# Redesigning a minibinder against a DUF4279 protein

The target is a DUF4279 domain-containing protein from Amycolatopsis.

Target sequence: MGEIDYRTQGSWAKVSLRVPLGALSLEQVERIVGRPTDLDGRGRPSDHWWIVDFYGKEGESLERQLDLLAEMICTYREGLIEVGRQADGINVFIGWEPRRGQDSVGFDANLISSLAEIGGRIILDIMTDDCDHDCESIS

Starting binder sequence: MSERERERALRARIRELYRRLRRNFPRMSREEIRQEIVDFVVEETGLPRDEAEEIVDLEFDRVKSPKDLFFFMAQLLYMIIQALRARARR

Structure prediction before any mutation:
């Protein structure tokens, strides 16, 4: 029970849905969507994004974060469609460190359809070589 | 050069920056890392330094580990693209 296999615990992942500010101010996006921005770790709104982070629920797998993303889009569908028309985009940022050897991620049809409807895109950035330094490997 | 080609080239330069920063983490303070990223943004966008710092600072505050830096660098790409588009409209 005390042993943790890095591969068995799955991958590290952060999922964040973001709307760039500029064409719309933060207040405008919050009003249109009907949801306040998530704050950073020091309790401040971003000057550059309206943010929904899904990683903040500690221990959430990539798959679970994608489920939460789909639920969020469903909840705020009409506002996100409107923001998608007016803003400079809706971006889903995914930072992902896959398990060593092989890993995979799936995107189901409901999520794909929801992203298309709001004009969202996925930006998947894969980390392949960093964990050993963070895990106090000796070099 | 097409917009996709520029984005791909910018992504490659950001990944090179990330790798250099990561190799040097034990020898660099947080402020030194921040300044390297700000320098990069100034070079890529031509913005005044104070505007480049604003682009970096709110997102850099989320960086608590090398993995957080990786995620930040992915977002930085699109912040730079947005800044370049805004300059092109002027």

Every structure and binding outcome here comes from computer predictions of the complex, not from measurement.

## L58Y, K67R and Q82Y

In the starting binder, L58 on helix 3 rests against target D47. On helix 4, K67 touches target W12 and M127 and forms a salt bridge with E97, while Q82 meets target P20 and the L21 backbone.

Together, the changes are predicted to make a better binder, and this variant becomes the incumbent. Y58 moves to target P45 and S46, and R67 keeps the lysine's partners. Y82 lies against target P20 and W49 and hydrogen-bonds to N91. Its ring and hydroxyl plausibly suit that patch, but the credit belongs to the trio.

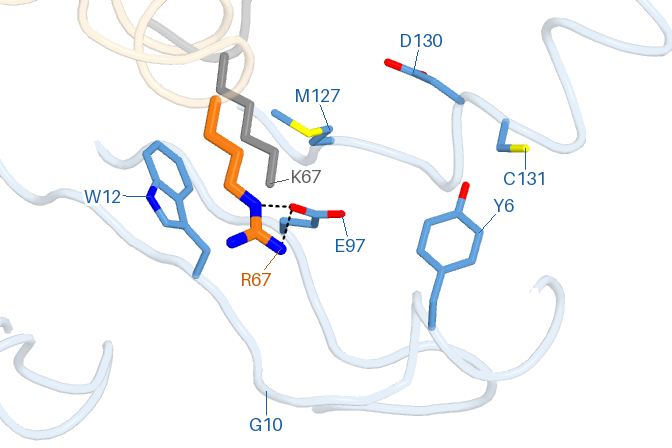
K67R near target W12, E97 and M127, with the old side chain gray, the new one orange and target residues blue. Each close-up shows one of several predicted models, with close polar atoms joined by dashes; only those that persist from model to model count as bonds in the text.

## A74L

The binder's small A74, on helix 4, sits against target D125. Leucine here is worth a look because it severely impairs predicted binding. No reliable bound arrangement emerges, perhaps because the interface, as it currently fits, cannot absorb the extra bulk.

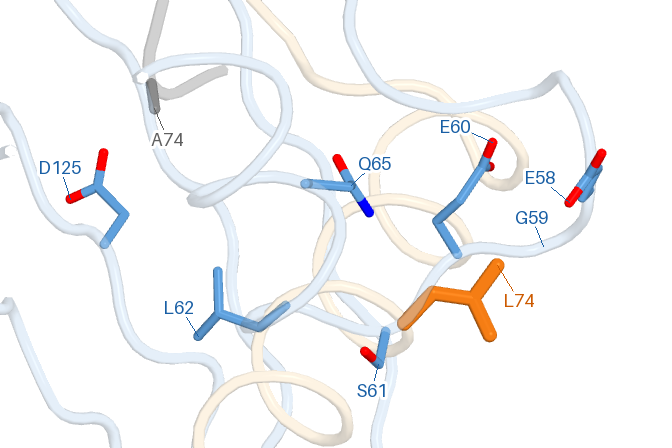
A74L, overlaid on the incumbent's pose, with target E58, L62, Q65 and D125.

## F70G

Glycine removes a helix 4 ring that covers target D125, I126 and M127. The predicted effect on binding is roughly neutral, and the incumbent keeps F70. G70 only grazes target D125 and M127, and the binder shifts: its R67 leans on target E97, while its F71 leaves target S16. The rearrangement may compensate for the missing ring.

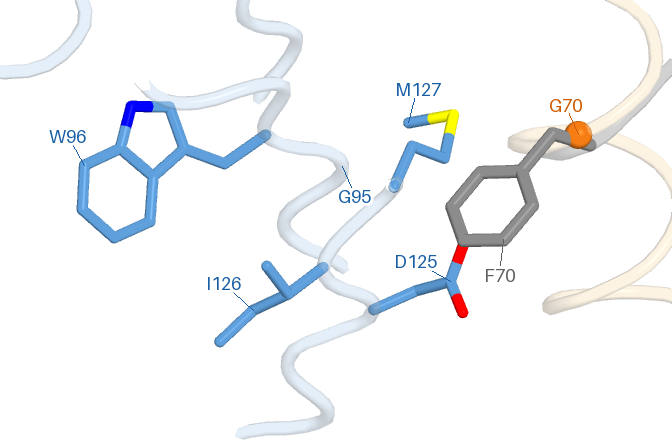
F70G beside target D125, I126 and M127.

## R23N, Y58F and E59Y

Binder R23 has no steady partner, Y58 touches target P45 and S46, and E59 forms a salt bridge with target R18. When you make all three changes, predicted affinity falls steeply and the binder has no dependable placement. Losing the salt bridge is one possible cause, though the changes cannot be separated.

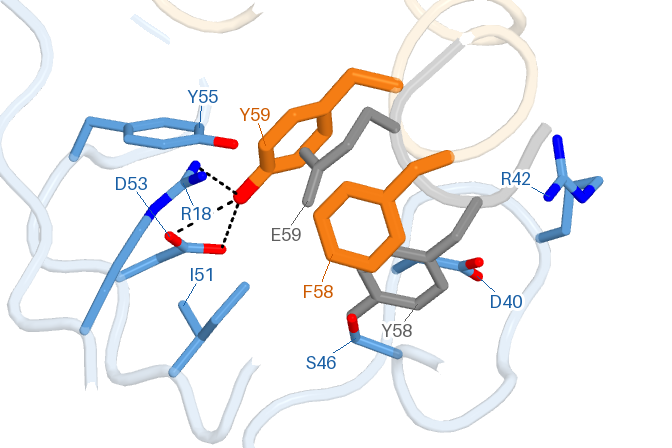
Y58F and E59Y with target R18, D40, R42 and S46.

## A74F

This variant puts an aromatic ring where the binder's alanine meets target D125. Against the incumbent, it is predicted to be a much poorer binder, with no convincing docked structure. As with leucine, the present fit may leave too little room.

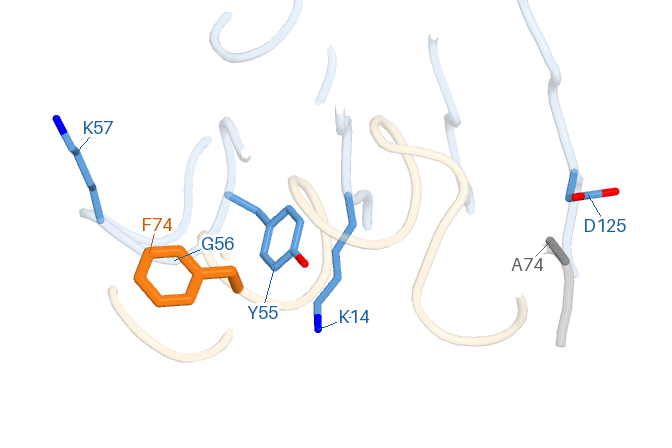
A74F, overlaid on the incumbent's pose, with target K14, Y55 and D125.

## D68K

Binder D68, on helix 4, forms a salt bridge with target K14. Reversing its charge is instructive, because modelled binding suffers badly. The complex is too uncertain to read, but an attraction has probably become a repulsion between two lysines.

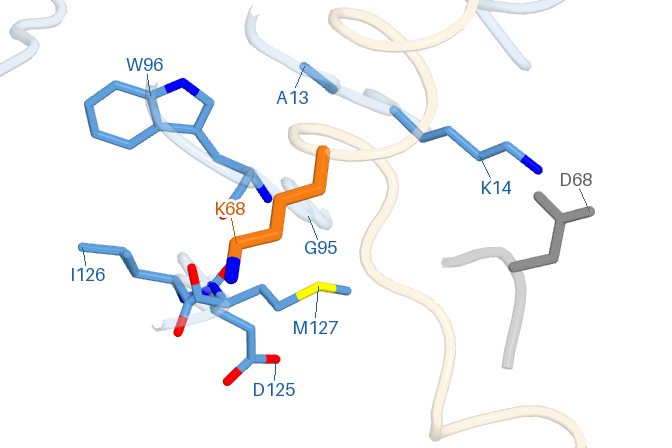
D68K, overlaid on the incumbent's pose, with target K14, W96 and D125.

## E54S, I55V and R62L

On binder helix 3, E54 lies near the similarly charged target D47, I55 brushes target H48, and R62 sits near another positive charge, target R18. The combined effect on predicted binding is strongly detrimental, leaving no trustworthy pose. Removing like-charge pairs might be expected to help, so these contacts don't explain the loss.

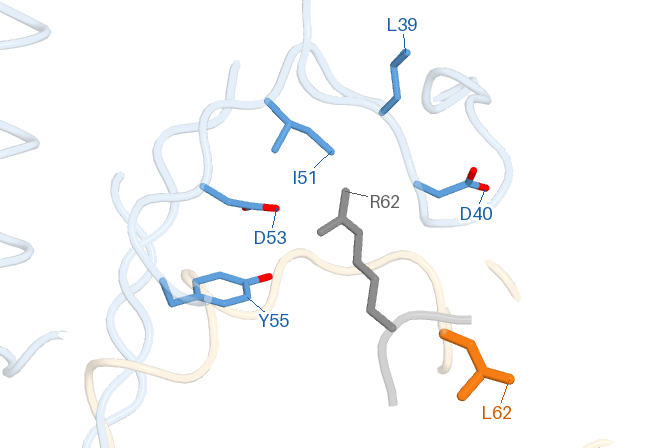
R62L, overlaid on the incumbent's pose, with target L39, D40, D53 and Y55.

## M79E

Binder M79, on helix 4, rests on target H48 and W49. When you put glutamate there, predicted affinity rises, and the change is kept.

E79 still lies against target W49 and now hydrogen-bonds to both it and H48. Their rings carry nitrogens that can donate hydrogen bonds, which likely favors a carboxylate. Elsewhere, binder Y58, E59 and R62 gain hydrogen bonds to the target's loop backbone at D40 and G41, although binder F71 loses touch with target S16 and F93.

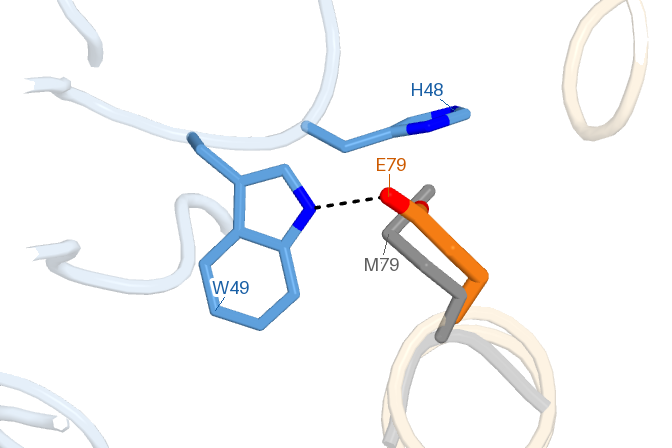
M79E beside target H48 and W49.

## Q75L

Binder Q75, on helix 4, lies against target F93. Compared with the incumbent, the leucine variant is predicted to bind far less well, and its position on the target is unresolved. Leucine usually suits an aromatic neighbor, so that contact offers no clear explanation.

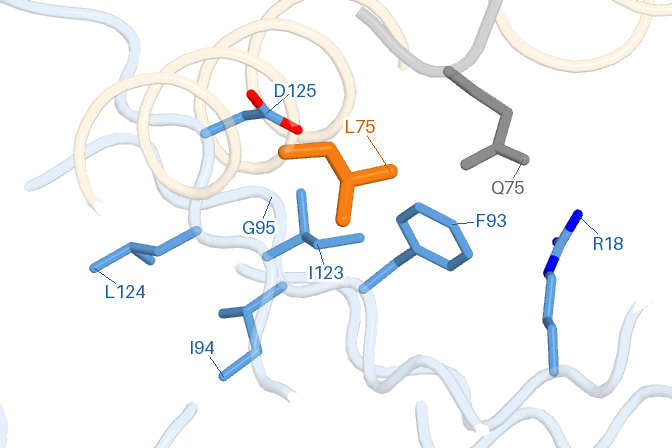
Q75L, overlaid on the incumbent's pose, with target R18, F93 and I123.

## E79L

Leucine replaces the binder glutamate that hydrogen-bonds to target H48 and W49. The change deserves attention because it sharply weakens predicted binding, with no credible complex. Leucine cannot make those bonds, and its branched shape may also fit less well than the original flexible methionine.

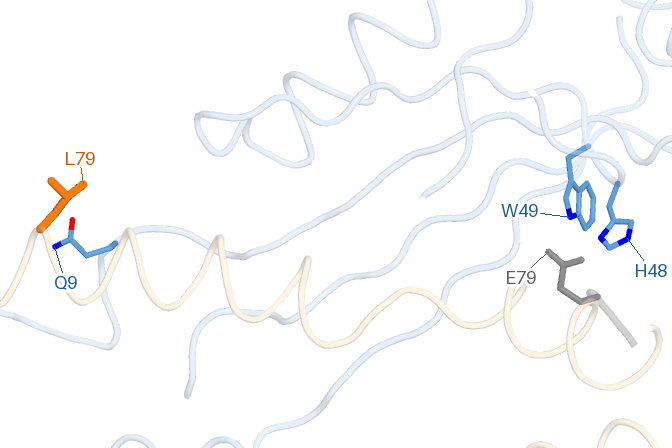
E79L, overlaid on the incumbent's pose, with target H48 and W49.

## E59N

In the incumbent, E59 hydrogen-bonds to the backbone of target G41. The computed effect of asparagine is very unfavorable. N59 only skims target R18 and D40, and binder Y58 and R62 lose their backbone bonds to the loop as well. The shorter, neutral side chain seems unable to support this network.

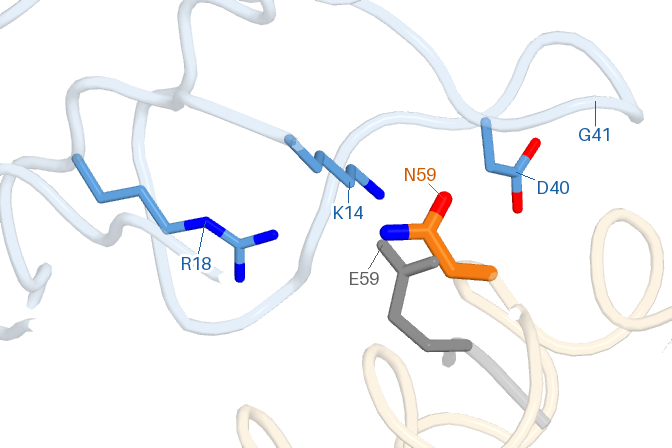
E59N near target R18, D40 and G41.

## Y82L

Binder Y82 touches target P20 and W49 and hydrogen-bonds to N91. When you substitute leucine, expected affinity drops a long way. Of those partners L82 keeps only P20. Binder Q75 gains a hydrogen bond to target R18, but binder E59 loses its bond to target G41. Hydrophobicity alone apparently cannot replace tyrosine's reach and hydroxyl.

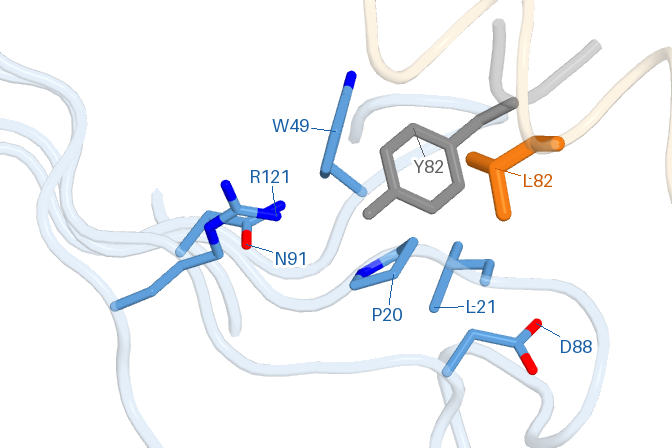
Y82L with target P20, W49 and N91.

## I14K, Y18F and Q75L

On binder helix 1, I14 has no lasting target contact and Y18 just reaches target M127. On helix 4, Q75 rests on target F93. Against the incumbent, this trio is predicted to give a better binder, and all three changes carry forward.

Binder K14 forms a salt bridge with target D125, binder F18 settles on target M127, and L75 lies against target R18 and F93. Binder F71 also regains target S16 and F93. Q75L alone is very damaging in the predictions, so the helix 1 changes may seat the binder in a way that accommodates it.

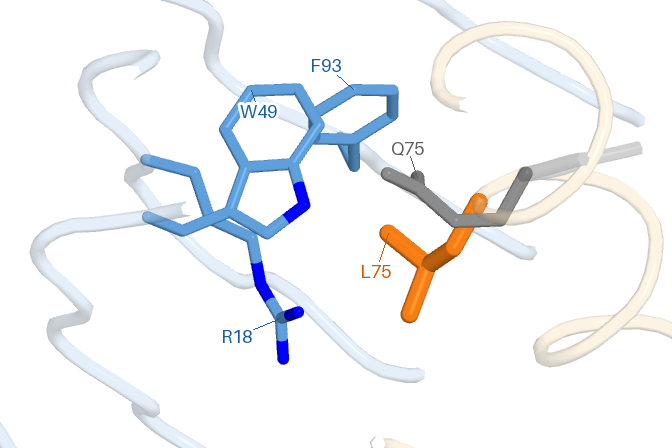
Q75L with target R18, W49 and F93.

## A74L

The new incumbent still has A74 against target D125, and this variant again makes it leucine. The repeat is worth a look because predicted binding improves, making this the incumbent.

L74 reaches target F93 as well as D125, and binder F70 picks up target W96. The same change fares very badly in the earlier background. The intervening changes presumably let the larger side chain fit, though no variant shows which of them matters.

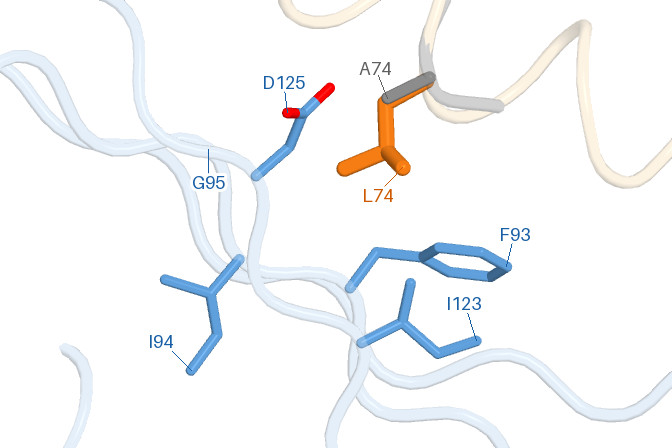
A74L with target F93, I123 and D125.

## Y78K

Binder Y78, on helix 4, nestles against target W49, F93 and I123. The predicted effect of lysine is detrimental, so tyrosine stays. K78 still touches target W49 and F93, but also presses against the positive target R18. The binder shifts, and its E59 loses a salt bridge to that arginine. This patch probably prefers a neutral ring to another positive charge.

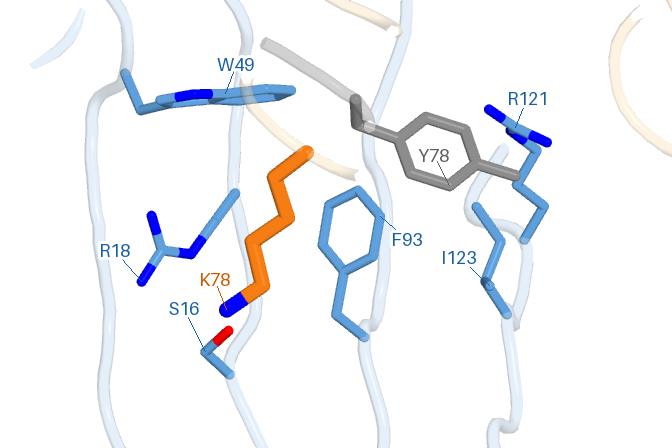
Y78K among target R18, W49, F93 and I123.

## K14F, R62A and R67Q

Binder K14, R62 and R67 form salt bridges with target D125, D53 and E97, respectively. R62 also hydrogen-bonds to target Y55 and the backbone of L39 and D40. When you replace all three, modelled affinity plunges.

Binder F14 and A62 make no consistent contact, while Q67 stays on target W12 and hydrogen-bonds to E97. Leaving those acidic residues without their positive partners is the likely cost, but each change's share is unknown.

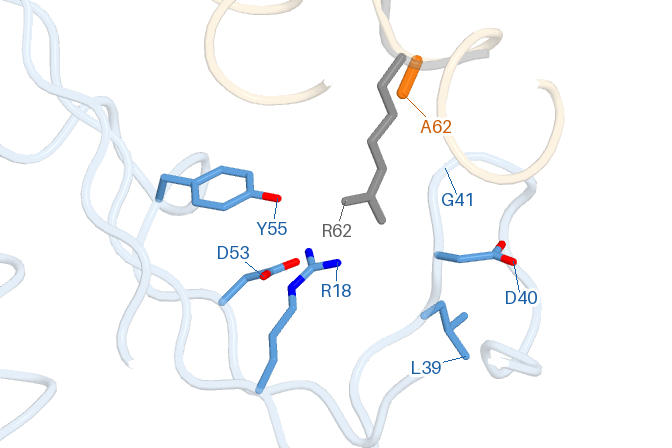
R62A with target L39, D40, D53 and Y55.

## D57W, L74Y and Y82K

Binder D57 grazes target R42, L74 meets target F93 and D125, and Y82 engages target P20, W49 and N91. Next to the incumbent, this variant is predicted to be a far weaker binder.

W57 makes only glancing contact. Y74 adds packing and backbone hydrogen bonds with target I94 and I123, while K82 trades the tyrosine's partners for a bond to the target L21 backbone. Given Y82L, losing that ring is a reasonable suspect, though the other changes may contribute.

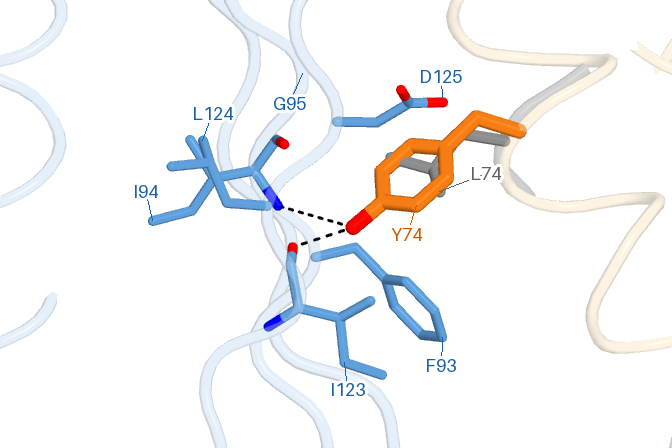
L74Y with target F93, I94, I123 and D125.

## F71G

Binder F71, on helix 4, lies across the target's strands at K14, S16, F93 and G95. Removing its ring is informative because predicted binding deteriorates greatly. G71 merely brushes target W12, the binder shifts, and its Y58 and E59 lose their links to target G41 and R18, respectively. Unlike its neighbor F70, this ring appears to be an anchor, though glycine may also loosen the helix.

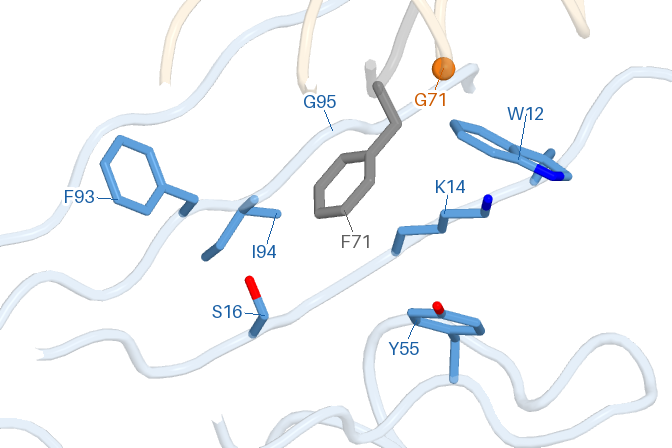
F71G with target K14, S16, F93 and G95.

## The final design

The best design carries I14K, Y18F, L58Y, K67R, A74L, Q75L, M79E and Q82Y. It is predicted to bind far better than the start, with a confidently modelled interface.

Final sequence: MSERERERALRARKRELFRRLRRNFPRMSREEIRQEIVDFVVEETGLPRDEAEEIVDYEFDRVKSPRDLFFFMLLLLYEIIYALRARARR

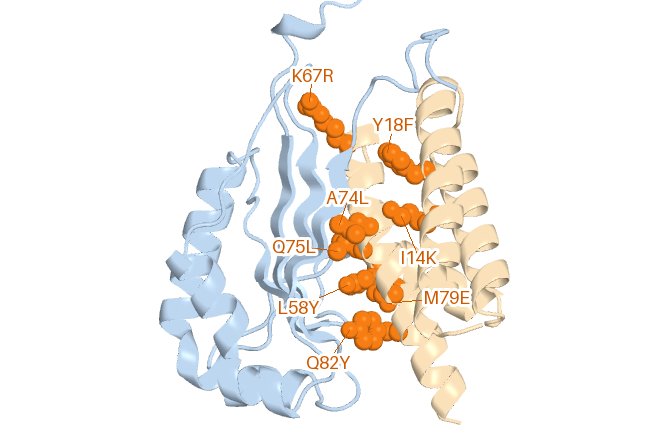
The final complex, with the target pale blue, the binder pale orange and side chains that differ from the start as orange spheres.

## What this target wants

The predictions favor a binder whose helix 4 lays aromatic rings on the target's strands: F71 over target F93 and G95, Y78 against target W49 and I123, and Y82 reaching target P20 and N91. Binder F70 seems more dispensable. Leucines at binder positions 74 and 75 suit target F93, but only in the later backgrounds, so a rejected change can merit another try.

Around that core, the predictions favor matched polar partners: binder D68 for target K14, E79 for target H48 and W49, and E59 for target R18 and the G41 backbone. Positive side chains at binder positions 14, 62 and 67 meet target D125, D53 and E97, although the evidence for them comes from grouped changes.

The predictions argue against lysine at binder position 68 or 78, asparagine at 59, leucine at 79, and losing the ring at 71 or 82.